# Reading side-chain swaps in a minibinder against a DUF3887 protein

The target is a DUF3887 domain-containing protein from Alteromonadales.

Target sequence: MELSRILLLTFLFSFQSNAEVFDAKSFFESSIDNTTAKAHEFVDLYLTQKNFKKAHEFLCSDIAERTPLSSLEAVYEQLNKFADLSKFKNPEIIDANVQLHKTEPYGLVNYVVVLKDKDNQKLTGYVSFRANNACMWGWRFQPMITKSFNS

Starting binder sequence: HVRDIFLLIEELDDVDLLRLLIEIYRKLPREGRRIIVLASSDDEERQEELGRSSRDFLIKEGGVPEEDIEIILMDPDKEDVEDIILKVAERR

Computed backbone of the complex, before any changes:
Amino acid sequence: MELSRILLLTFLFSFQSNAEVFDAKSFFESSIDNTTAKAHEFVDLYLTQKNFKKAHEFLCSDIAERTPLSSLEAVYEQLNKFADLSKFKNPEIIDANVQLHKTEPYGLVNYVVVLKDKDNQKLTGYVSFRANNACMWGWRFQPMITKSFNS
Amino acid sequence: HVRDIFLLIEELDDVDLLRLLIEIYRKLPREGRRIIVLASSDDEERQEELGRSSRDFLIKEGGVPEEDIEIILMDPDKEDVEDIILKVAERR
Repeated sequence: MELSRILLLTFLFSFQSNAEVFDAKSFFESSIDNTTAKAHEFVDLYLTQKNFKKAHEFLCSDIAERTPLSSLEAVYEQLNKFADLSKFKNPEIIDANVQLHKTEPYGLVNYVVVLKDKDNQKLTGYVSFRANNACMWGWRFQPMITKSFNS
Repeated sequence: HVRDIFLLIEELDDVDLLRLLIEIYRKLPREGRRIIVLASSDDEERQEELGRSSRDFLIKEGGVPEEDIEIILMDPDKEDVEDIILKVAERR
């Protein structure tokens, strides 16, 4: 019965009370250096190689279930229409930070990545990993066609 | 290496997250380290209350210098944490 299956799914979601408390020990024992390497690898796979299948494998399993491969492709194609991505190379991590939130039980390690073209225009991105297992939680790239602000 | 710690706070009584934030902050290099609290609510008065309460706790209980604390008021209907993280990174 279709209705009873819907009710069962709703009932199962009701059991997800008491989100796991942020695990400080796991966060400090997480491999921040390993997520740095993953950030570089993801950016290369996604932006340089256009290997959306391998890039998708970085995602946490629950994020991957909600994020079809075609979504990674579509986001890439929109960026590429706005800014010719083939001109932006040599990714550099310019910032690393942690993000804490009560309802995000794993904590996040975030990386801000910049790629520049030959005219010093920037493509800036954000990649995020769960601190406890280094799976990818999210990403975003913003075409920033600007000159350096600190000249 | 990590210098900024972002805390998204939506409730006044989450002292365990603030204590964890203080512990992480103390482990960062002293130069350039910062705590950035995103006081998130669709109600501006609540945003300000969350910000003040967090700042007071960080100073009084954590001993965090005020110059190392930034409070950013956030309406989750208008922007997300990623917008703020990118904005802060671009200031550098």

All structures and binding outcomes here come from computation, not from measurement.

## Candidate 1

Binder Leu8 grazes target Leu100, while binder Ile24 rests on target Phe28 and Leu100. Does the binder bind better with p.Leu8Pro + p.Ile24Leu?

No, predicted binding is about the same, so the starting design remains the parent, the best design so far. Pro8 stays peripheral, and Leu24 keeps target Phe28 while trading Leu100 for Ala24. Binder Ile5 picks up target Leu100, which may compensate.

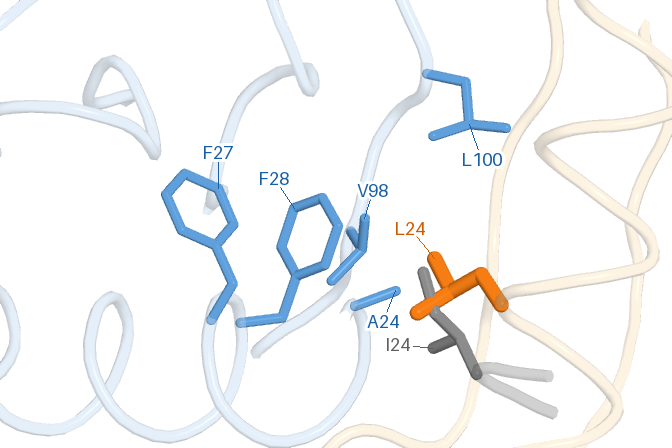
The swap p.Ile24Leu, with the old side chain gray and the new one orange, near target Ala24, Phe28 and Leu100 in blue. Throughout, dashed lines are the polar contacts of just the one model drawn; some don't hold up in repeat predictions, and the text doesn't count them.

## Candidate 2

Glu90, in the binder's third helix, only brushes target Thr124 and Met144. Could p.Glu90Lys cost the binder some of its grip?

Yes, the predicted grip loosens, and the parent stays. Lys90 lies against target Thr124 and hydrogen-bonds to Gln142, but binder Arg92 loses its salt bridge to target Asp95. That loss may outweigh the local gains.

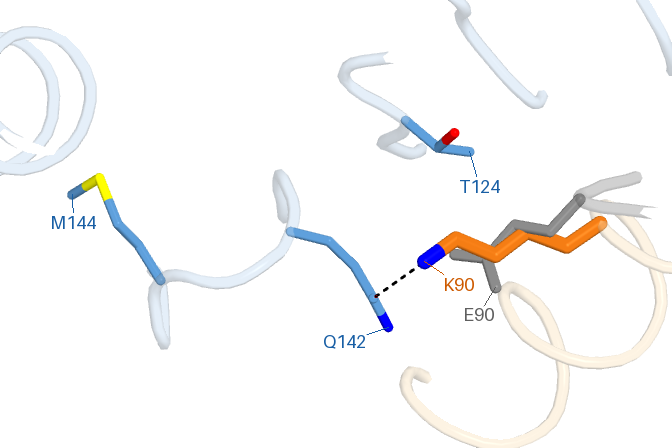
The swap p.Glu90Lys beside target Thr124, Gln142 and Met144.

## Candidate 3

In the same helix, binder Ala89 sits against target Asp95 and Val112. Would you expect p.Ala89Lys to destabilise the complex?

Yes, the complex is predicted to be greatly destabilised, and the swap is dropped. Lys89 forms a salt bridge with target Asp95 and reaches Asn97, but leaves Val112, while binder Ile85 loses target Tyr126. A new charge pair apparently cannot replace the close fit of alanine's methyl group.

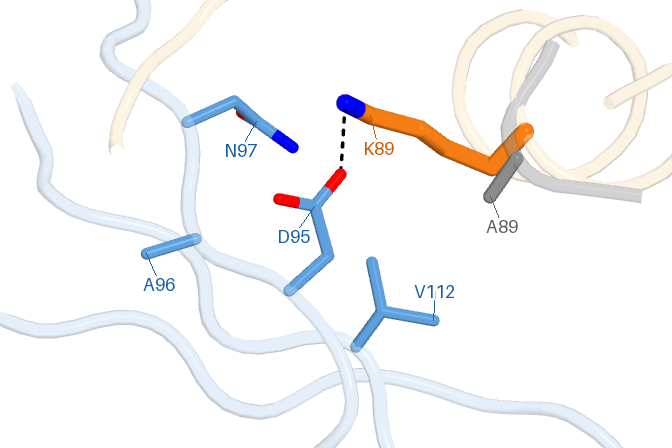
The swap p.Ala89Lys among target Asp95, Asn97 and Val112.

## Candidate 4

Lys27, in the binder's first helix, has no lasting target contact; Glu82, in its third, leans on target Tyr126 and pairs with Arg140. Does binding improve with p.Lys27Ser + p.Glu82Gly?

Yes, predicted binding is better, and this becomes the parent. Ser27 meets target Lys25, while Gly82 gives up the salt bridge and hardly reaches the target. Removing a positive charge near target Lys25 may help, though neither swap is tested alone.

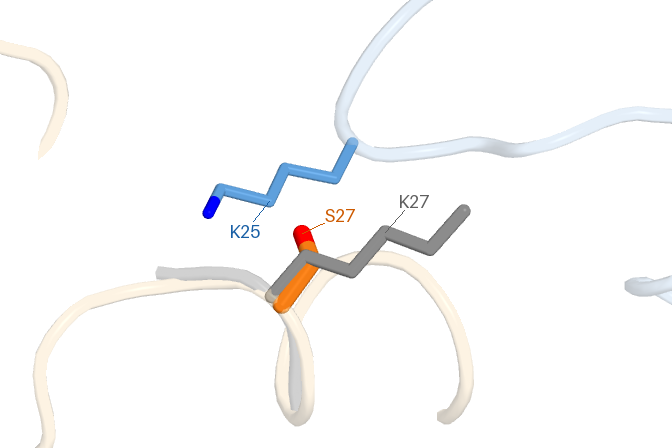
The swap p.Lys27Ser near target Lys25, with the old binder overlaid on the new pose.

## Candidate 5

Binder Leu21, in the first helix, contacts target Leu100, and binder Val81, in the third, contacts target Gln99. Could p.Leu21Tyr + p.Val81Phe weaken the binder's hold?

Yes, the modelled hold weakens, so the parent stands. Both rings keep those partners, but binder Ile5, Phe6 and Leu20 lose their packing against target Val98, Gln99 and Leu100, respectively. The extra bulk seems to disturb neighbouring contacts.

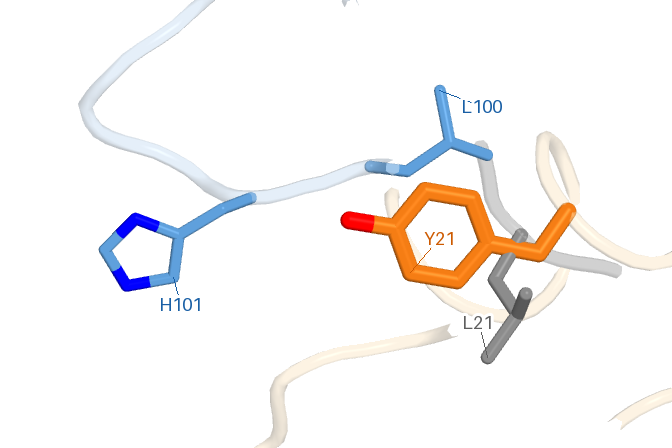
The swap p.Leu21Tyr beside target Leu100 and His101.

## Candidate 6

On the binder's first strand, Asp4 makes a backbone hydrogen bond with target Val98 and lies near the similarly charged target Asp95. Binder Leu7 touches target Leu100. Would you expect p.Asp4His + p.Leu7Ile to make the complex less stable?

No, predicted stability stays about the same, and the parent is kept. His4 retains the backbone bond without the negative charge, and Ile7 still meets target Leu100. Binder Leu17 loses target Lys102, so any relief of repulsion may be small or offset.

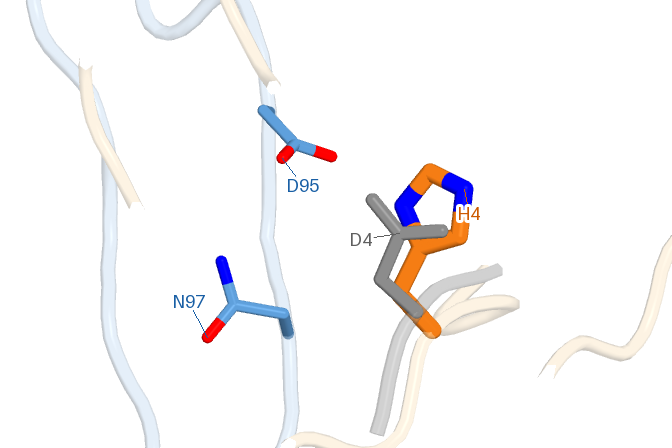
The swap p.Asp4His near target Asp95 and Asn97.

## Candidate 7

Binder loop residue Asp80 forms a salt bridge with target Arg140, and binder Val81 rests on target Gln99. Does the binder bind better with p.Asp80Lys + p.Val81Tyr?

No, computed binding is worse, and neither swap is kept. Lys80 finds no stable partner, while Tyr81 stays on target Gln99. A positive charge near target Arg140 could be unfavourable, as could another ring at binder position 81.

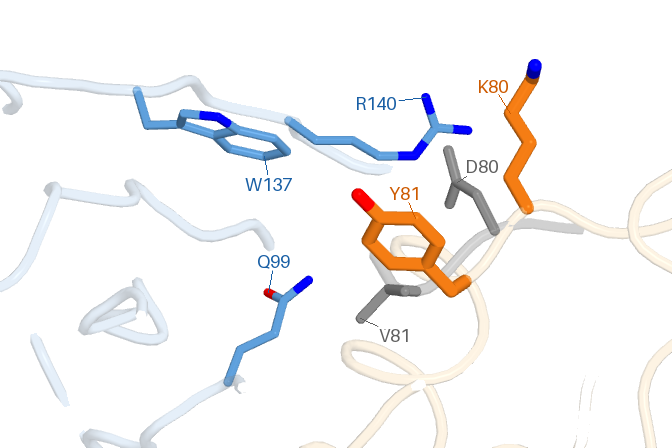
The swaps p.Asp80Lys + p.Val81Tyr with target Gln99, Trp137 and Arg140.

## Candidate 8

Binder Phe6 lies across target Asn97 and Gln99, its backbone hydrogen-bonded to Val98 and Leu100. Binder Leu7 also touches target Leu100. Could p.Phe6Lys + p.Leu7Met cost some grip?

Yes, the predicted grip loosens, and the parent remains. The binder shifts: Lys6 forms a salt bridge with target Asp95 and backbone bonds with Ala96 and Val98, while Met7 moves onto target Val98. Trading the ring for a charge may pull the strand into a poorer alignment.

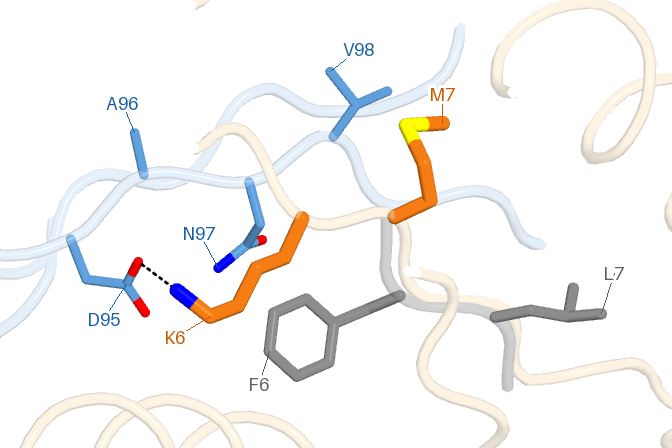
The swaps p.Phe6Lys + p.Leu7Met along target Asp95 to Val98, with the old binder overlaid on the new pose.

## Candidate 9

In the current parent, binder Leu8 shares a backbone hydrogen bond with target Leu100, and binder Asp80 pairs with target Arg140. Would you expect p.Leu8Val + p.Asp80Val to destabilise the complex?

No, the complex is predicted to be stabilised, and both swaps pass into the new parent. Val8 keeps the backbone bond and adds packing against target His101; Val80 has no persistent contact. Valine's branched side chain suits strands, which may explain the gain, although the credit cannot be divided. The salt bridge from position 80 appears dispensable.

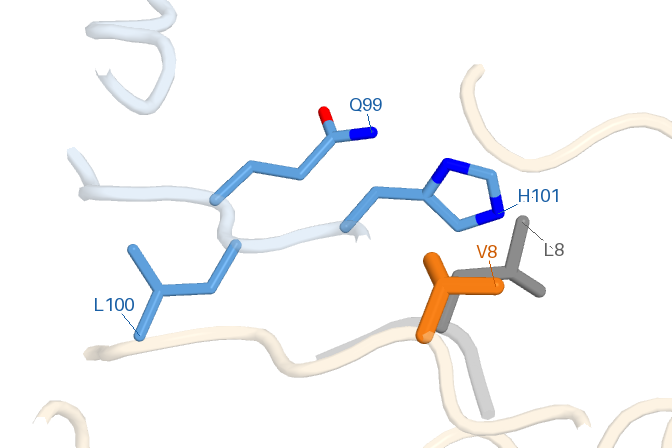
The swap p.Leu8Val beside target Gln99, Leu100 and His101.

## Candidate 10

Binder Leu7 rests on target Leu100, and binder Leu17, in the first helix, now meets target His101. Is binding better with p.Leu7Glu + p.Leu17His?

No, it is predicted to be worse, so both are discarded. Glu7 still touches target Leu100, and His17 contacts target Lys102. Holding a carboxylate against a hydrophobic side chain probably costs favourable interactions with water, though His17 may contribute too.

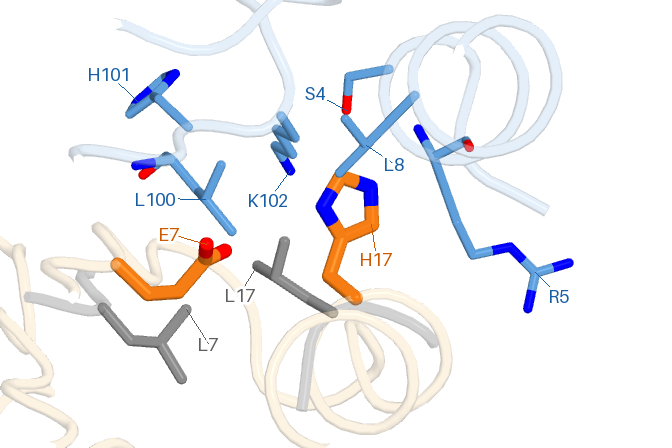
The swaps p.Leu7Glu + p.Leu17His with target residues including Leu100, His101 and Lys102.

## Candidate 11

Near the binder's N-terminus, Val2 nestles against target Ile32, Ala96 and Asn97. Binder Val8 bonds to target Leu100 and touches His101. Could p.Val2Leu + p.Val8Tyr loosen the grip?

Yes, the computed grip slackens, and the parent is unchanged. Leu2 adds target Val98, but Tyr8 keeps only its backbone bond. Binder Glu10 loses a hydrogen bond to target His101, and binder Asp14 a salt bridge to target Lys102, suggesting that the large ring unsettles the adjoining binder loop.

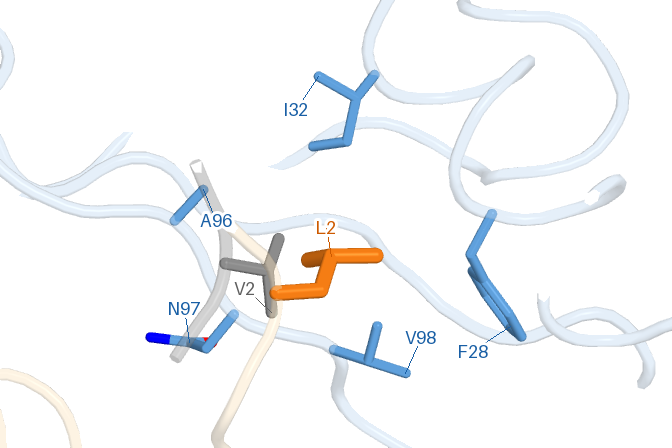
The swap p.Val2Leu among target Ile32, Ala96, Asn97 and Val98.

## Candidate 12

Binder Asp4 still bonds to the backbone of target Val98 near Asp95, while binder Glu10 touches and hydrogen-bonds to target His101. Would you expect p.Asp4Ile + p.Glu10Ser to destabilise the complex?

No, modelled stability is about level, and the parent stays. Ile4 preserves the backbone bond, while Ser10 no longer engages the target. Less repulsion may balance the lost contact, or both effects may be minor.

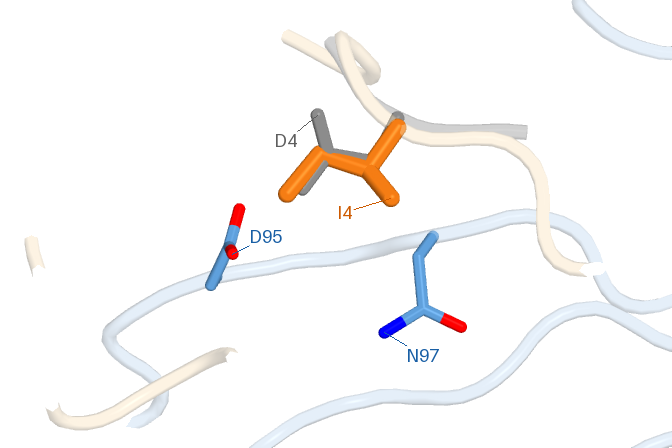
The swap p.Asp4Ile near target Asp95 and Asn97.

## Candidate 13

Binder Leu21 is one of several hydrophobic side chains gathered around target Leu100. Does the binder bind better with p.Leu21Ala?

Yes, predicted binding improves, making this the parent. Ala21 only skims target Leu100, while binder Ile5 moves its packing from target Val98 to Leu100. A smaller side chain plausibly lets the cluster settle, consistent with the poorer result when Tyr21 is present.

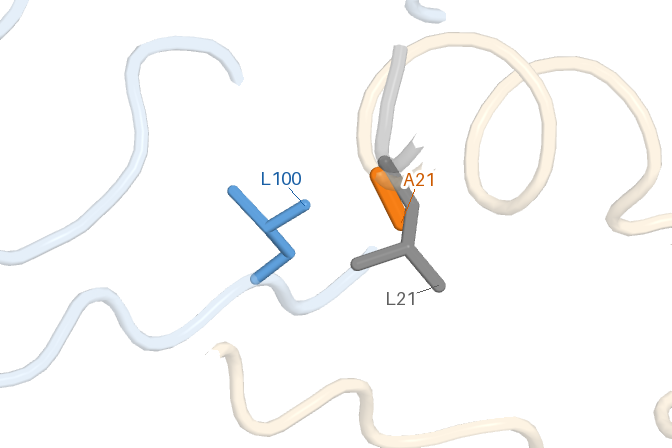
The swap p.Leu21Ala beside target Leu100.

## Candidate 14

Binder loop residue Glu11 grazes target Lys102, and binder Leu86, in the third helix, covers target Gly125, Tyr126 and Gln142. Could p.Glu11Trp + p.Leu86Tyr cost the binder some grip?

Yes, the predicted grip loosens, and the pair is dropped. Trp11 remains marginal, while Tyr86 exchanges leucine's partners for target Thr124. The rigid ring probably fits this patch of sheet less well.

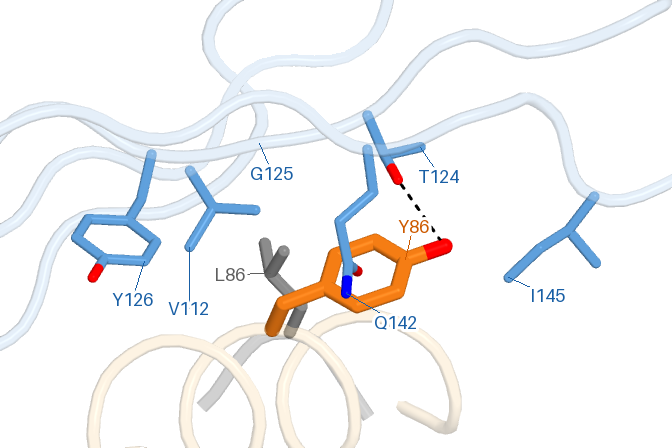
The swap p.Leu86Tyr with target Thr124, Gly125, Tyr126 and Gln142.

## Candidate 15

Binder Phe6 spans target Asn97 and Gln99, and binder Gly82 scarcely reaches target Tyr126. Would you expect p.Phe6Leu + p.Gly82Leu to lower the complex's stability?

Yes, computed stability falls, so the parent holds. Leu6 keeps the same partners and backbone bonds, and Leu82 gains packing against target Tyr126. The contacts do not explain the decline.

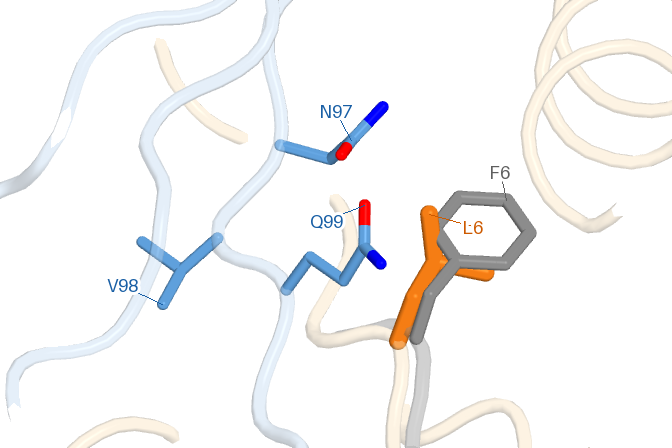
The swap p.Phe6Leu along target Asn97, Val98 and Gln99.

## Candidate 16

Binder Leu7 presses on target Leu100, while binder Val8 bonds to that residue's backbone and touches target His101. Does binding improve with p.Leu7Phe + p.Val8Met?

No, modelled binding is worse, and the parent is retained. Both new residues keep those contacts, but binder Glu10 loses its packing against target His101. Larger side chains may crowd this end of the strand.

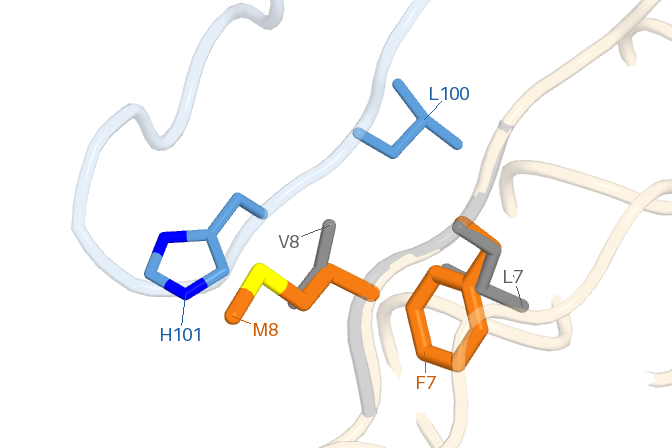
The swaps p.Leu7Phe + p.Val8Met beside target Leu100 and His101.

## Candidate 17

Binder Val8 has its backbone bond to target Leu100 and its side chain against target His101. Could p.Val8Arg alone cost some grip?

Yes, the predicted grip loosens, and the swap is rejected. Arg8 only brushes those residues, losing the backbone bond, and binder Glu10 lets go of target His101. The long, charged side chain likely disrupts both the strand pairing and the nearby loop.

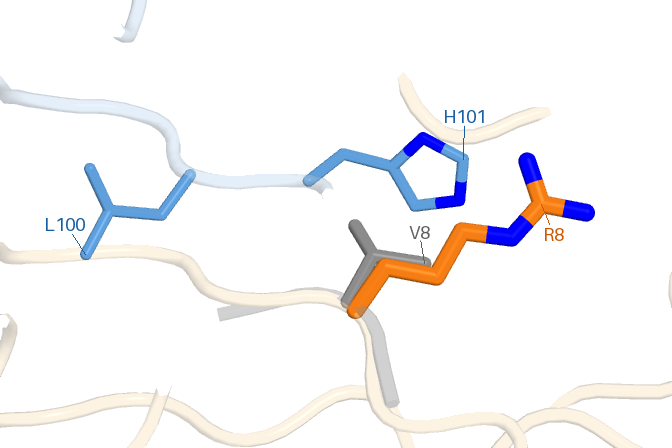
The swap p.Val8Arg near target Leu100 and His101.

## What this target wants from a binder

The best design is candidate 13, which carries p.Leu8Val + p.Leu21Ala + p.Lys27Ser + p.Asp80Val + p.Glu82Gly and is predicted to bind far better than the start.

Final binder sequence: HVRDIFLVIEELDDVDLLRLAIEIYRSLPREGRRIIVLASSDDEERQEELGRSSRDFLIKEGGVPEEDIEIILMDPDKEVVGDIILKVAERR

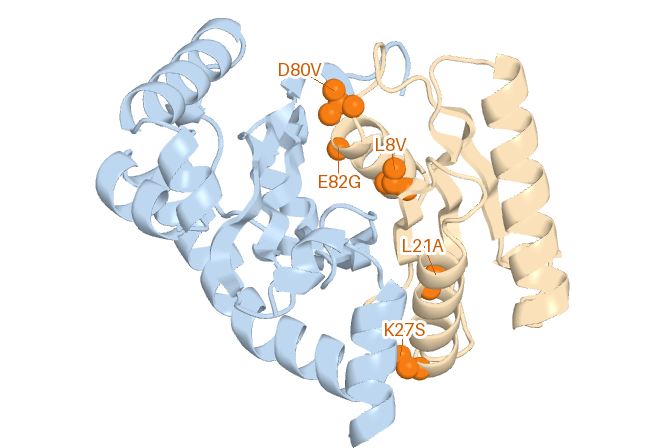
The whole final complex, with the target pale blue, the binder pale orange and side chains that differ from the start as orange spheres.

The predictions favour a binder strand whose positions 4, 6 and 8 pair with the backbone of target Val98 and Leu100. Position 4 tolerates varied side chains. The preferred designs have phenylalanine at 6, leucine or isoleucine at 7, and compact valine at 8 against target His101. Binder Ile5, Leu7, Leu20 and Ile24 form a hydrophobic cluster around target Leu100, with small alanine favoured at 21 and neutral serine at 27, facing target Lys25.

On the binder's third helix, the predictions favour leucine at 86 against target Tyr126 and alanine at 89 against target Val112. Binder Asp83 keeps a salt bridge to target Arg140, while those from positions 80 and 82 appear expendable.

Single swaps argue against arginine at binder position 8 and lysine at 90 or, above all, 89. Paired swaps caution less firmly against charges at 6 and 7 and rings at 7, 8, 21, 81 and 86. Overall, predicted binding seems to depend more on a close fit than on added bulk or new salt bridges.